Designing a nanobody against ParE

The site considered here, on the plasmid stabilization system protein ParE from Acetobacteraceae, posed a mixed chemical problem. Its helices and strands put hydrophobic side chains close to charged ones. Covering nonpolar surface is generally favorable, but taking water away from a charge is costly unless the binder supplies a polar partner.

The target sequence was: MRLVWAPTAIRHLREAGGFIAQDNPDAADALIARIAETADSLALFPTSGRAAADGRRILSVPRTPFRLVYQLEGGIILILAVWHGARAWPFDPR

The starting nanobody (VHH) was: QVQLVESGGALVQPGGSLRLSCAASGFTLSGYSMRWYRQAPGKEREWVAGMFGPLGITSYEDSVKGRFTISRDDARNTVYLQMNSLKPEDTAVYYCNVGPGGKYWGQGTQVTVSS

This is the structural model for those sequences.
Amino acid sequence: MRLVWAPTAIRHLREAGGFIAQDNPDAADALIARIAETADSLALFPTSGRAAADGRRILSVPRTPFRLVYQLEGGIILILAVWHGARAWPFDPR
Amino acid sequence: QVQLVESGGALVQPGGSLRLSCAASGFTLSGYSMRWYRQAPGKEREWVAGMFGPLGITSYEDSVKGRFTISRDDARNTVYLQMNSLKPEDTAVYYCNVGPGGKYWGQGTQVTVSS
């Protein structure tokens, strides 16, 4: 399947790295790499995330507080959001 | 069928430059992380450089920082490694690694740095 990042998810990824970069720029780059590598795995294992409301799926990013919110659509894996697990979100990923 | 073909490896003098290419077919590179590895004779394969995610964040092994640059051309579905100020210690077979979970590997291209 083909991996596609929605514009909102790209903004979330940039914000996640920026939050950490204030204290540790190398850690911010490592975080971005880990989130990207976790998303890459979905092309092999598209259903590895847990099912959630409205056809969304959620995959935890290992050793981070972040989650990927995504959908499967006609051969596409659409990454909708990069979500910090402690934040309230307008769309409940449950 | 997925194929990755590295090219550009050559015999070069110390201080020289080479550009390696990794052309992908059967698989679209954009959106995935991309990595270069190398393996010297009698040594284990080691990571050299990576380009991660849609932001294209790059990272390099310490010994190549400032000398090597990873890049991509999405229109040509190709990853590059520009290698400058080459040293004998850079002698190795260079492999590209891409795709989900690093699934796809090329067959390698030989770089030899010798006077």

All structures and binding effects were evaluated in silico, and none was measured. Numbering runs sequentially along each chain and follows no antibody scheme. A script made each mutant from the best design so far, which I call the incumbent. The starting design had no reliable pose on ParE.

Scoring P54K/P100M suggested essentially unchanged binding. These mutations replaced rigid prolines in CDR2 and CDR3 with longer, flexible side chains, one charged and one hydrophobic. The mutant could not be placed with confidence either, so there were no contacts to compare, and the starting design stayed.

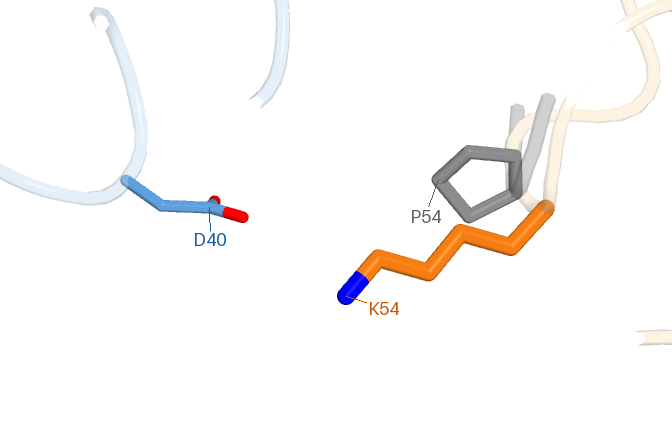
P54K near target D40, with the old binder laid onto the new pose and the old side chain in gray, the new one in orange and the target residue in blue. The close-ups each come from a single predicted structure, whose polar contacts are dashed; the text counts only contacts that most of the models share.

The predicted effect of F52M/I57V on binding, judged against the incumbent, was a reduction. CDR2 lost an aromatic ring at one position and a methyl group at the other. With neither design convincingly docked, the structures offered no reason for the drop.

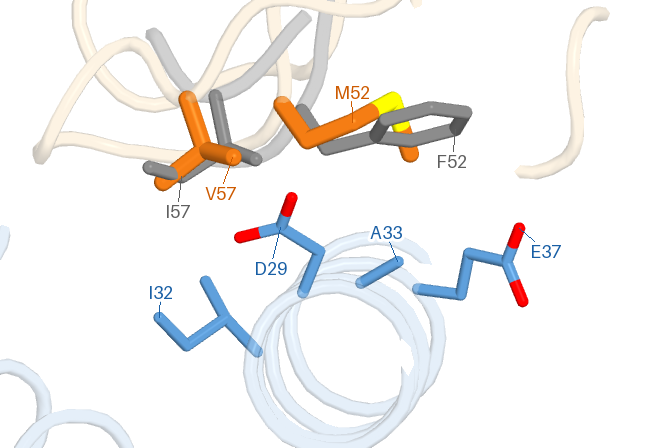
F52M/I57V with target D29, I32, A33 and E37.

The binder next received L29I/F52I, and the computed outcome was a decline. Both mutations introduced a beta-branched side chain, one in CDR1 and one in CDR2. The pose remained uncertain, and their effects could not be separated.

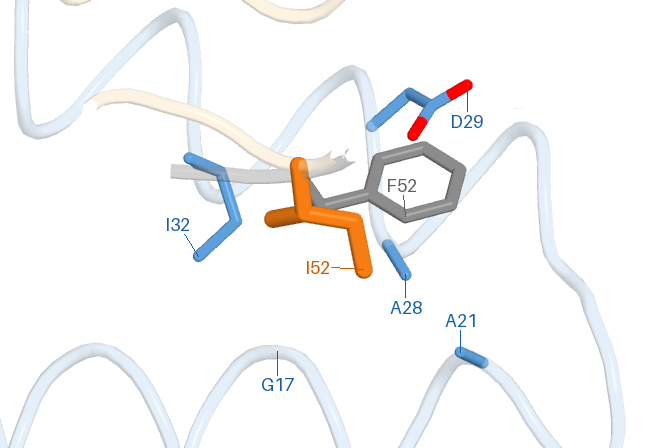
F52I with target G17, A21, A28, D29 and I32, the old binder laid onto the new pose.

Modelling S33G/P54G suggested poorer binding. Glycines in CDR1 and CDR2 may have loosened loops that would need to become ordered on binding, but there was no dependable complex to check that idea against.

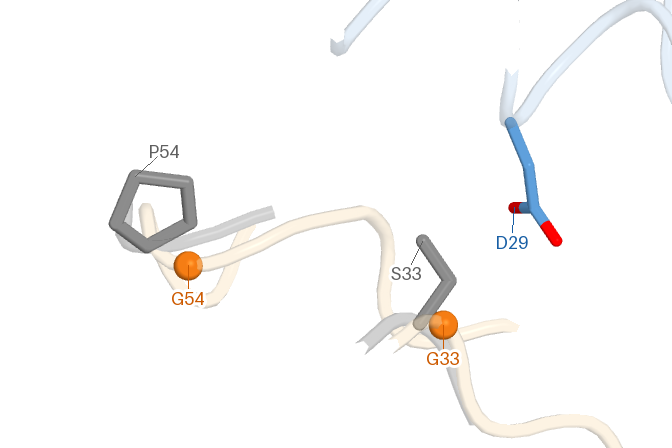
S33G/P54G with target D29, the old binder laid onto the new pose.

Against the incumbent, the expected effect of G31I was a reduction in binding. A bulky, branched residue replaced a CDR1 glycine, which could have caused crowding or restricted the backbone. The binder again lacked a settled position, so both explanations were conjecture.

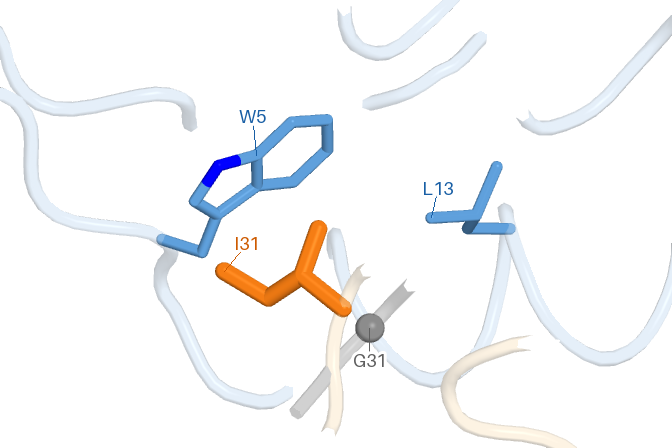
G31I with target W5 and L13, the old binder laid onto the new pose.

I57L was then made in CDR2, and the predicted outcome was no real change. Moving the branch point preserved size and hydrophobicity, and no trustworthy contacts emerged. The starting design remained the incumbent.

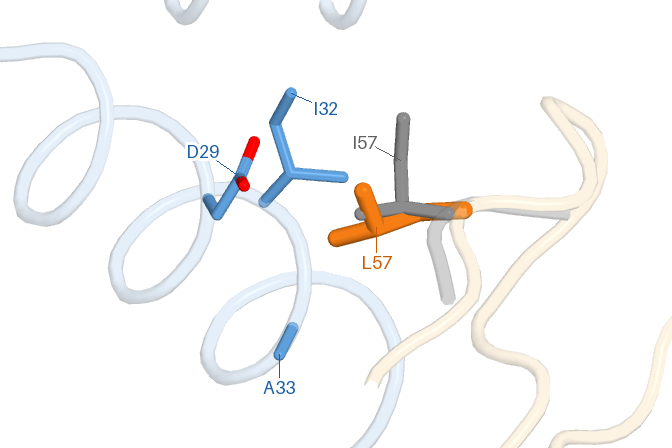
I57L with target D29, I32 and A33.

Scoring G101L/K103E pointed to poorer predicted binding. CDR3 gained a hydrophobic side chain and had a positive charge reversed. Without a credible pose, I could not tie the loss to either mutation.

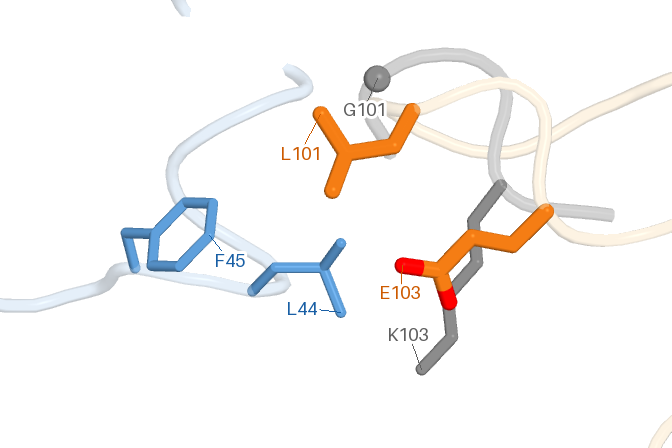
G101L/K103E with target L44 and F45.

The computed effect of F52P/K103L on binding was an improvement, and this mutant became the incumbent. Where there had been no reliable pose, binder P52 in CDR2 now rested against target A33, and binder L103 in CDR3 against target L44. Proline may have shaped CDR2 to fit over the small alanine, while leucine plausibly suited a nonpolar neighbor better than lysine had. Since the mutations arrived together, neither could take the credit alone.

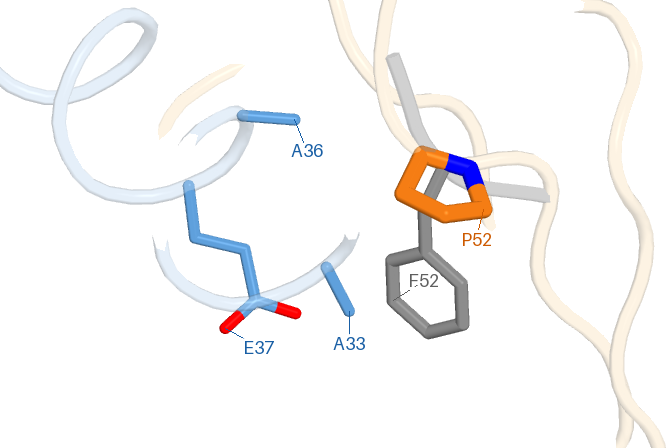
F52P with target A33, A36 and E37.

Y32G was made in the new incumbent, and the outcome was a steep decline in predicted binding. Binder Y32 in CDR1 had hydrogen-bonded to the backbone of target M1 and packed against target L3, D40 and A43. Glycine removed both ring and hydroxyl, and the defined pose was lost, suggesting that this tyrosine served as an anchor.

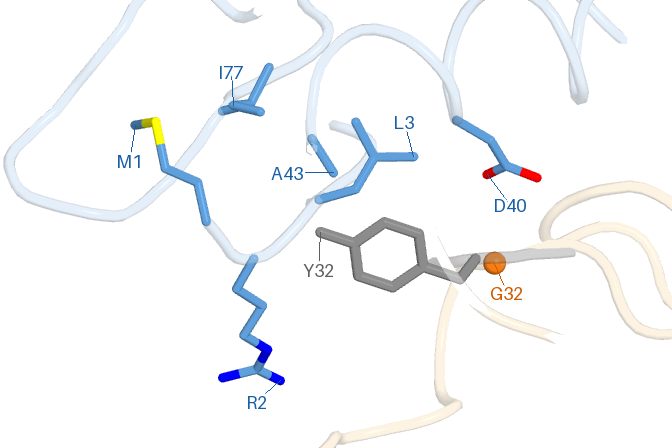
Y32G with target M1, R2, L3, D40, A43 and I77.

Modelling P54L/G99H suggested far poorer binding. Binder P54 had sat against a hydrophobic patch of target W5, I10 and L13, while binder G99 only grazed target D40. The mutant no longer docked reliably. Leucine is also hydrophobic, so the trouble may have been the loss of proline's shape, the bulk of histidine in CDR3, or both.

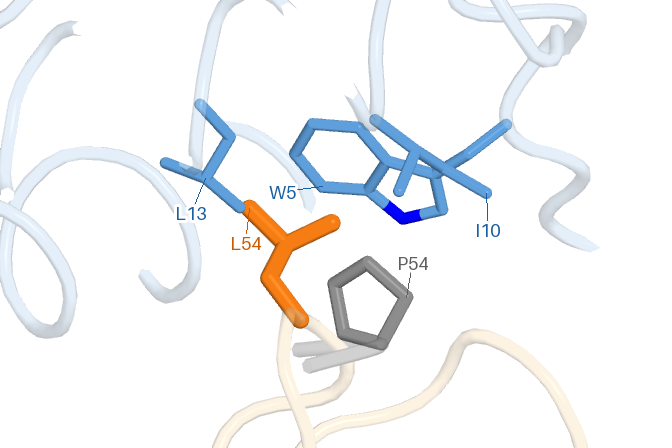
P54L with target W5, I10 and L13, the mutant laid onto the earlier design's pose.

Judged against the incumbent, the predicted effect of Y32S/Y104I was a large reduction in binding, and the pose again became uncertain. Binder Y104 had made no consistent target contact, whereas Y32 had touched target M1, L3, D40 and A43. Serine has a hydroxyl but lacks tyrosine's reach and packing surface. That reading agreed with Y32G, although an indirect cost from Y104I remained possible.

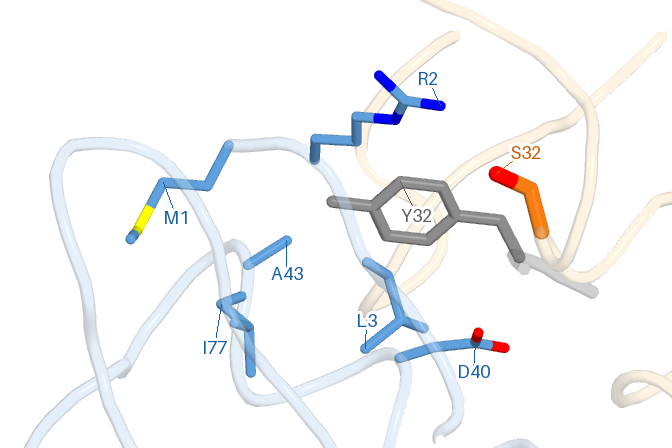
Y32S with target M1, L3, D40, A43 and their neighbors, the mutant laid onto the earlier design's pose.

The next mutation was M34A, and the computed outcome was a large improvement. It was carried forward alongside F52P/K103L. Neither methionine nor alanine at this CDR1 position kept any steady contact with ParE, so the contacts did not explain the gain. This residue usually points into a nanobody's core, and shrinking it may have let the neighboring loop residues settle better against the target.

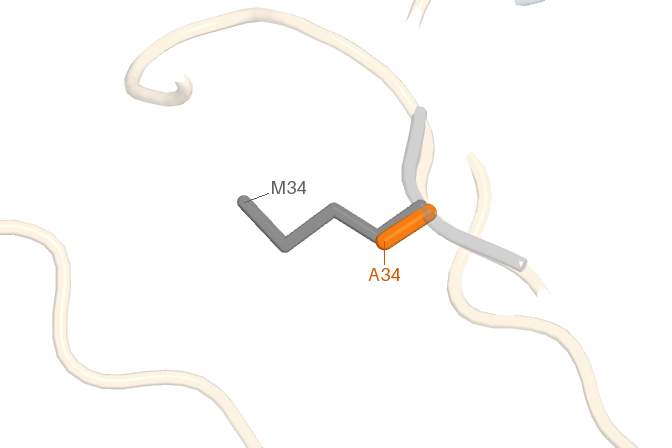
M34A, with no target residue close enough to be drawn.

Scoring G31V/S33L suggested much poorer binding in the model. In the incumbent, the backbone of binder G31 hydrogen-bonded to target W5, and binder S33 bonded to target D40 through both backbone and side chain. The mutant had no dependable pose. Leucine could not replace serine's hydroxyl as a partner for the carboxylate, and valine may have crowded the loop, though their shares of the loss were unknown.

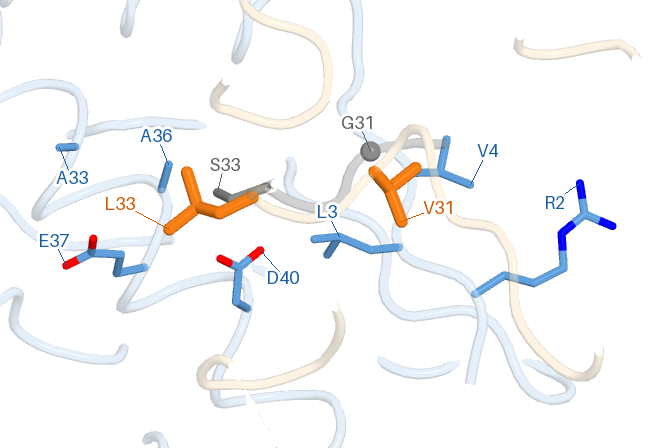
G31V/S33L with target R2, L3, V4, A33, A36, E37 and D40, the mutant laid onto the earlier design's pose.

The expected effect of G101L alone was about neutral. Binder G101 had no persistent target contact, and the leucine reached target E37. A nonpolar side chain offers nothing to a glutamate's charge, which may be why the added contact brought no clear benefit. The incumbent kept its glycine.

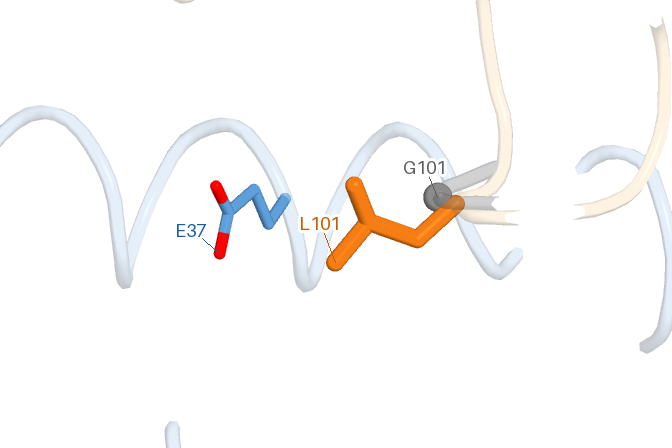
G101L with target E37.

Y32W was introduced next, and the predicted outcome was a decline. Tryptophan still packed against target L3, D40 and A43, but it touched target M1 without tyrosine's hydrogen bond to that backbone. Elsewhere, binder I57 gained contact with target I32. The loss was milder than in the glycine and serine mutants, suggesting that an aromatic ring preserved the pose while tyrosine's size and hydroxyl fitted it better.

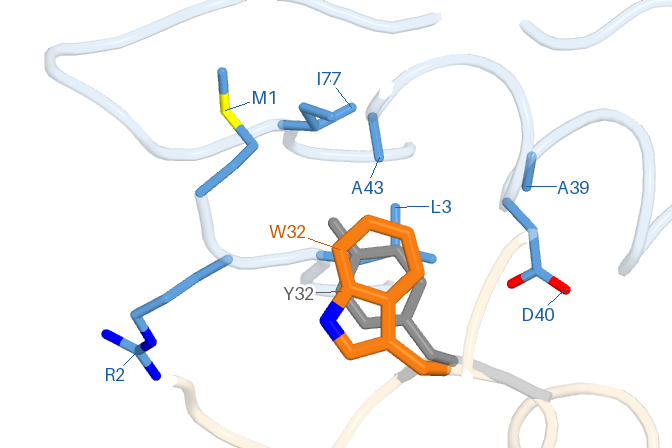
Y32W with target M1, R2, L3, A39, D40, A43 and I77.

Modelling G31A/L103I suggested far poorer binding. Locally, little seemed lost: binder A31 kept the backbone bond to target W5 and added packing against target L3, and binder I103 still met target L44. Binder G101 even gained a backbone-to-backbone bond with target D40. However, binder Y32 lost its bond to target M1, and binder P100 lost contact with target D40. One or both mutations may have shifted the loops enough to trade useful contacts for lesser ones.

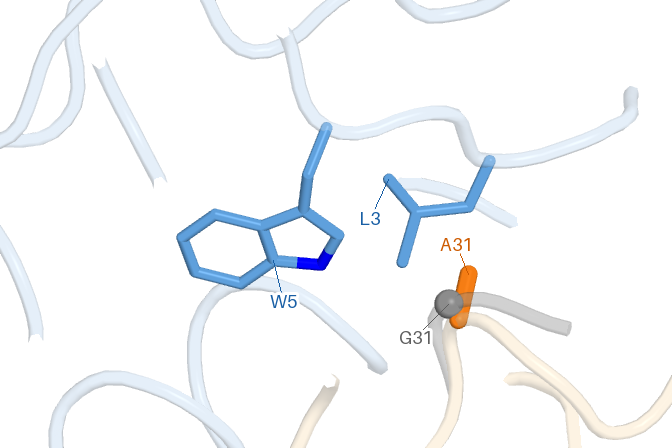
G31A with target L3 and W5.

The best design overall was M34A/F52P/K103L. Its predicted binding was far better than that of the start, although the modelled interface was only moderately confident.

Its sequence was: QVQLVESGGALVQPGGSLRLSCAASGFTLSGYSARWYRQAPGKEREWVAGMPGPLGITSYEDSVKGRFTISRDDARNTVYLQMNSLKPEDTAVYYCNVGPGGLYWGQGTQVTVSS

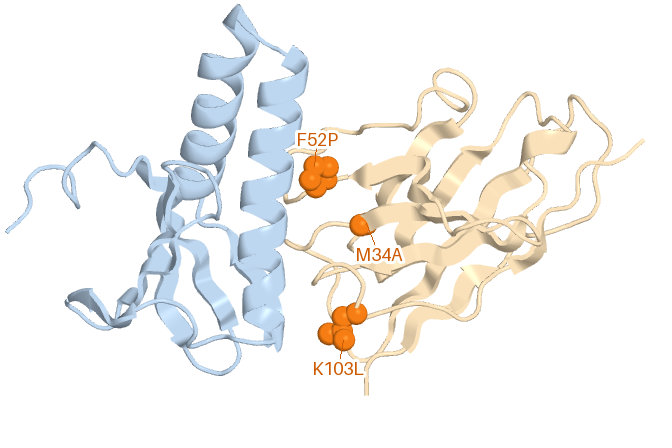
The whole final complex, with ParE in pale blue, the nanobody in pale orange and the side chains that differ from the start as orange spheres.

For this target, the predictions favored polar partners for target D40, surrounded by closely fitted hydrophobic packing. In CDR1, binder S33 supplied hydrogen bonds to that aspartate and binder R35 a salt bridge. Binder position 32 did best as tyrosine, which combined ring packing with a bond to the target backbone. Position 31 did best as glycine, and position 34, away from the contacts, preferred alanine to methionine.

The other loops provided the nonpolar surface. In CDR2, binder P52 covered target A33, binder P54 met target W5, I10 and L13, and binder L55 lay against target L13, R14 and I32. In CDR3, binder P100 packed against target D40, S41, A43 and L44, with binder L103 also on L44. The predictions favored keeping this set of prolines and leucines, though none was tested alone. They argued against enlarging binder G31, replacing Y32 or, less certainly, making S33 hydrophobic, and against valuing a new contact without checking which existing ones were lost.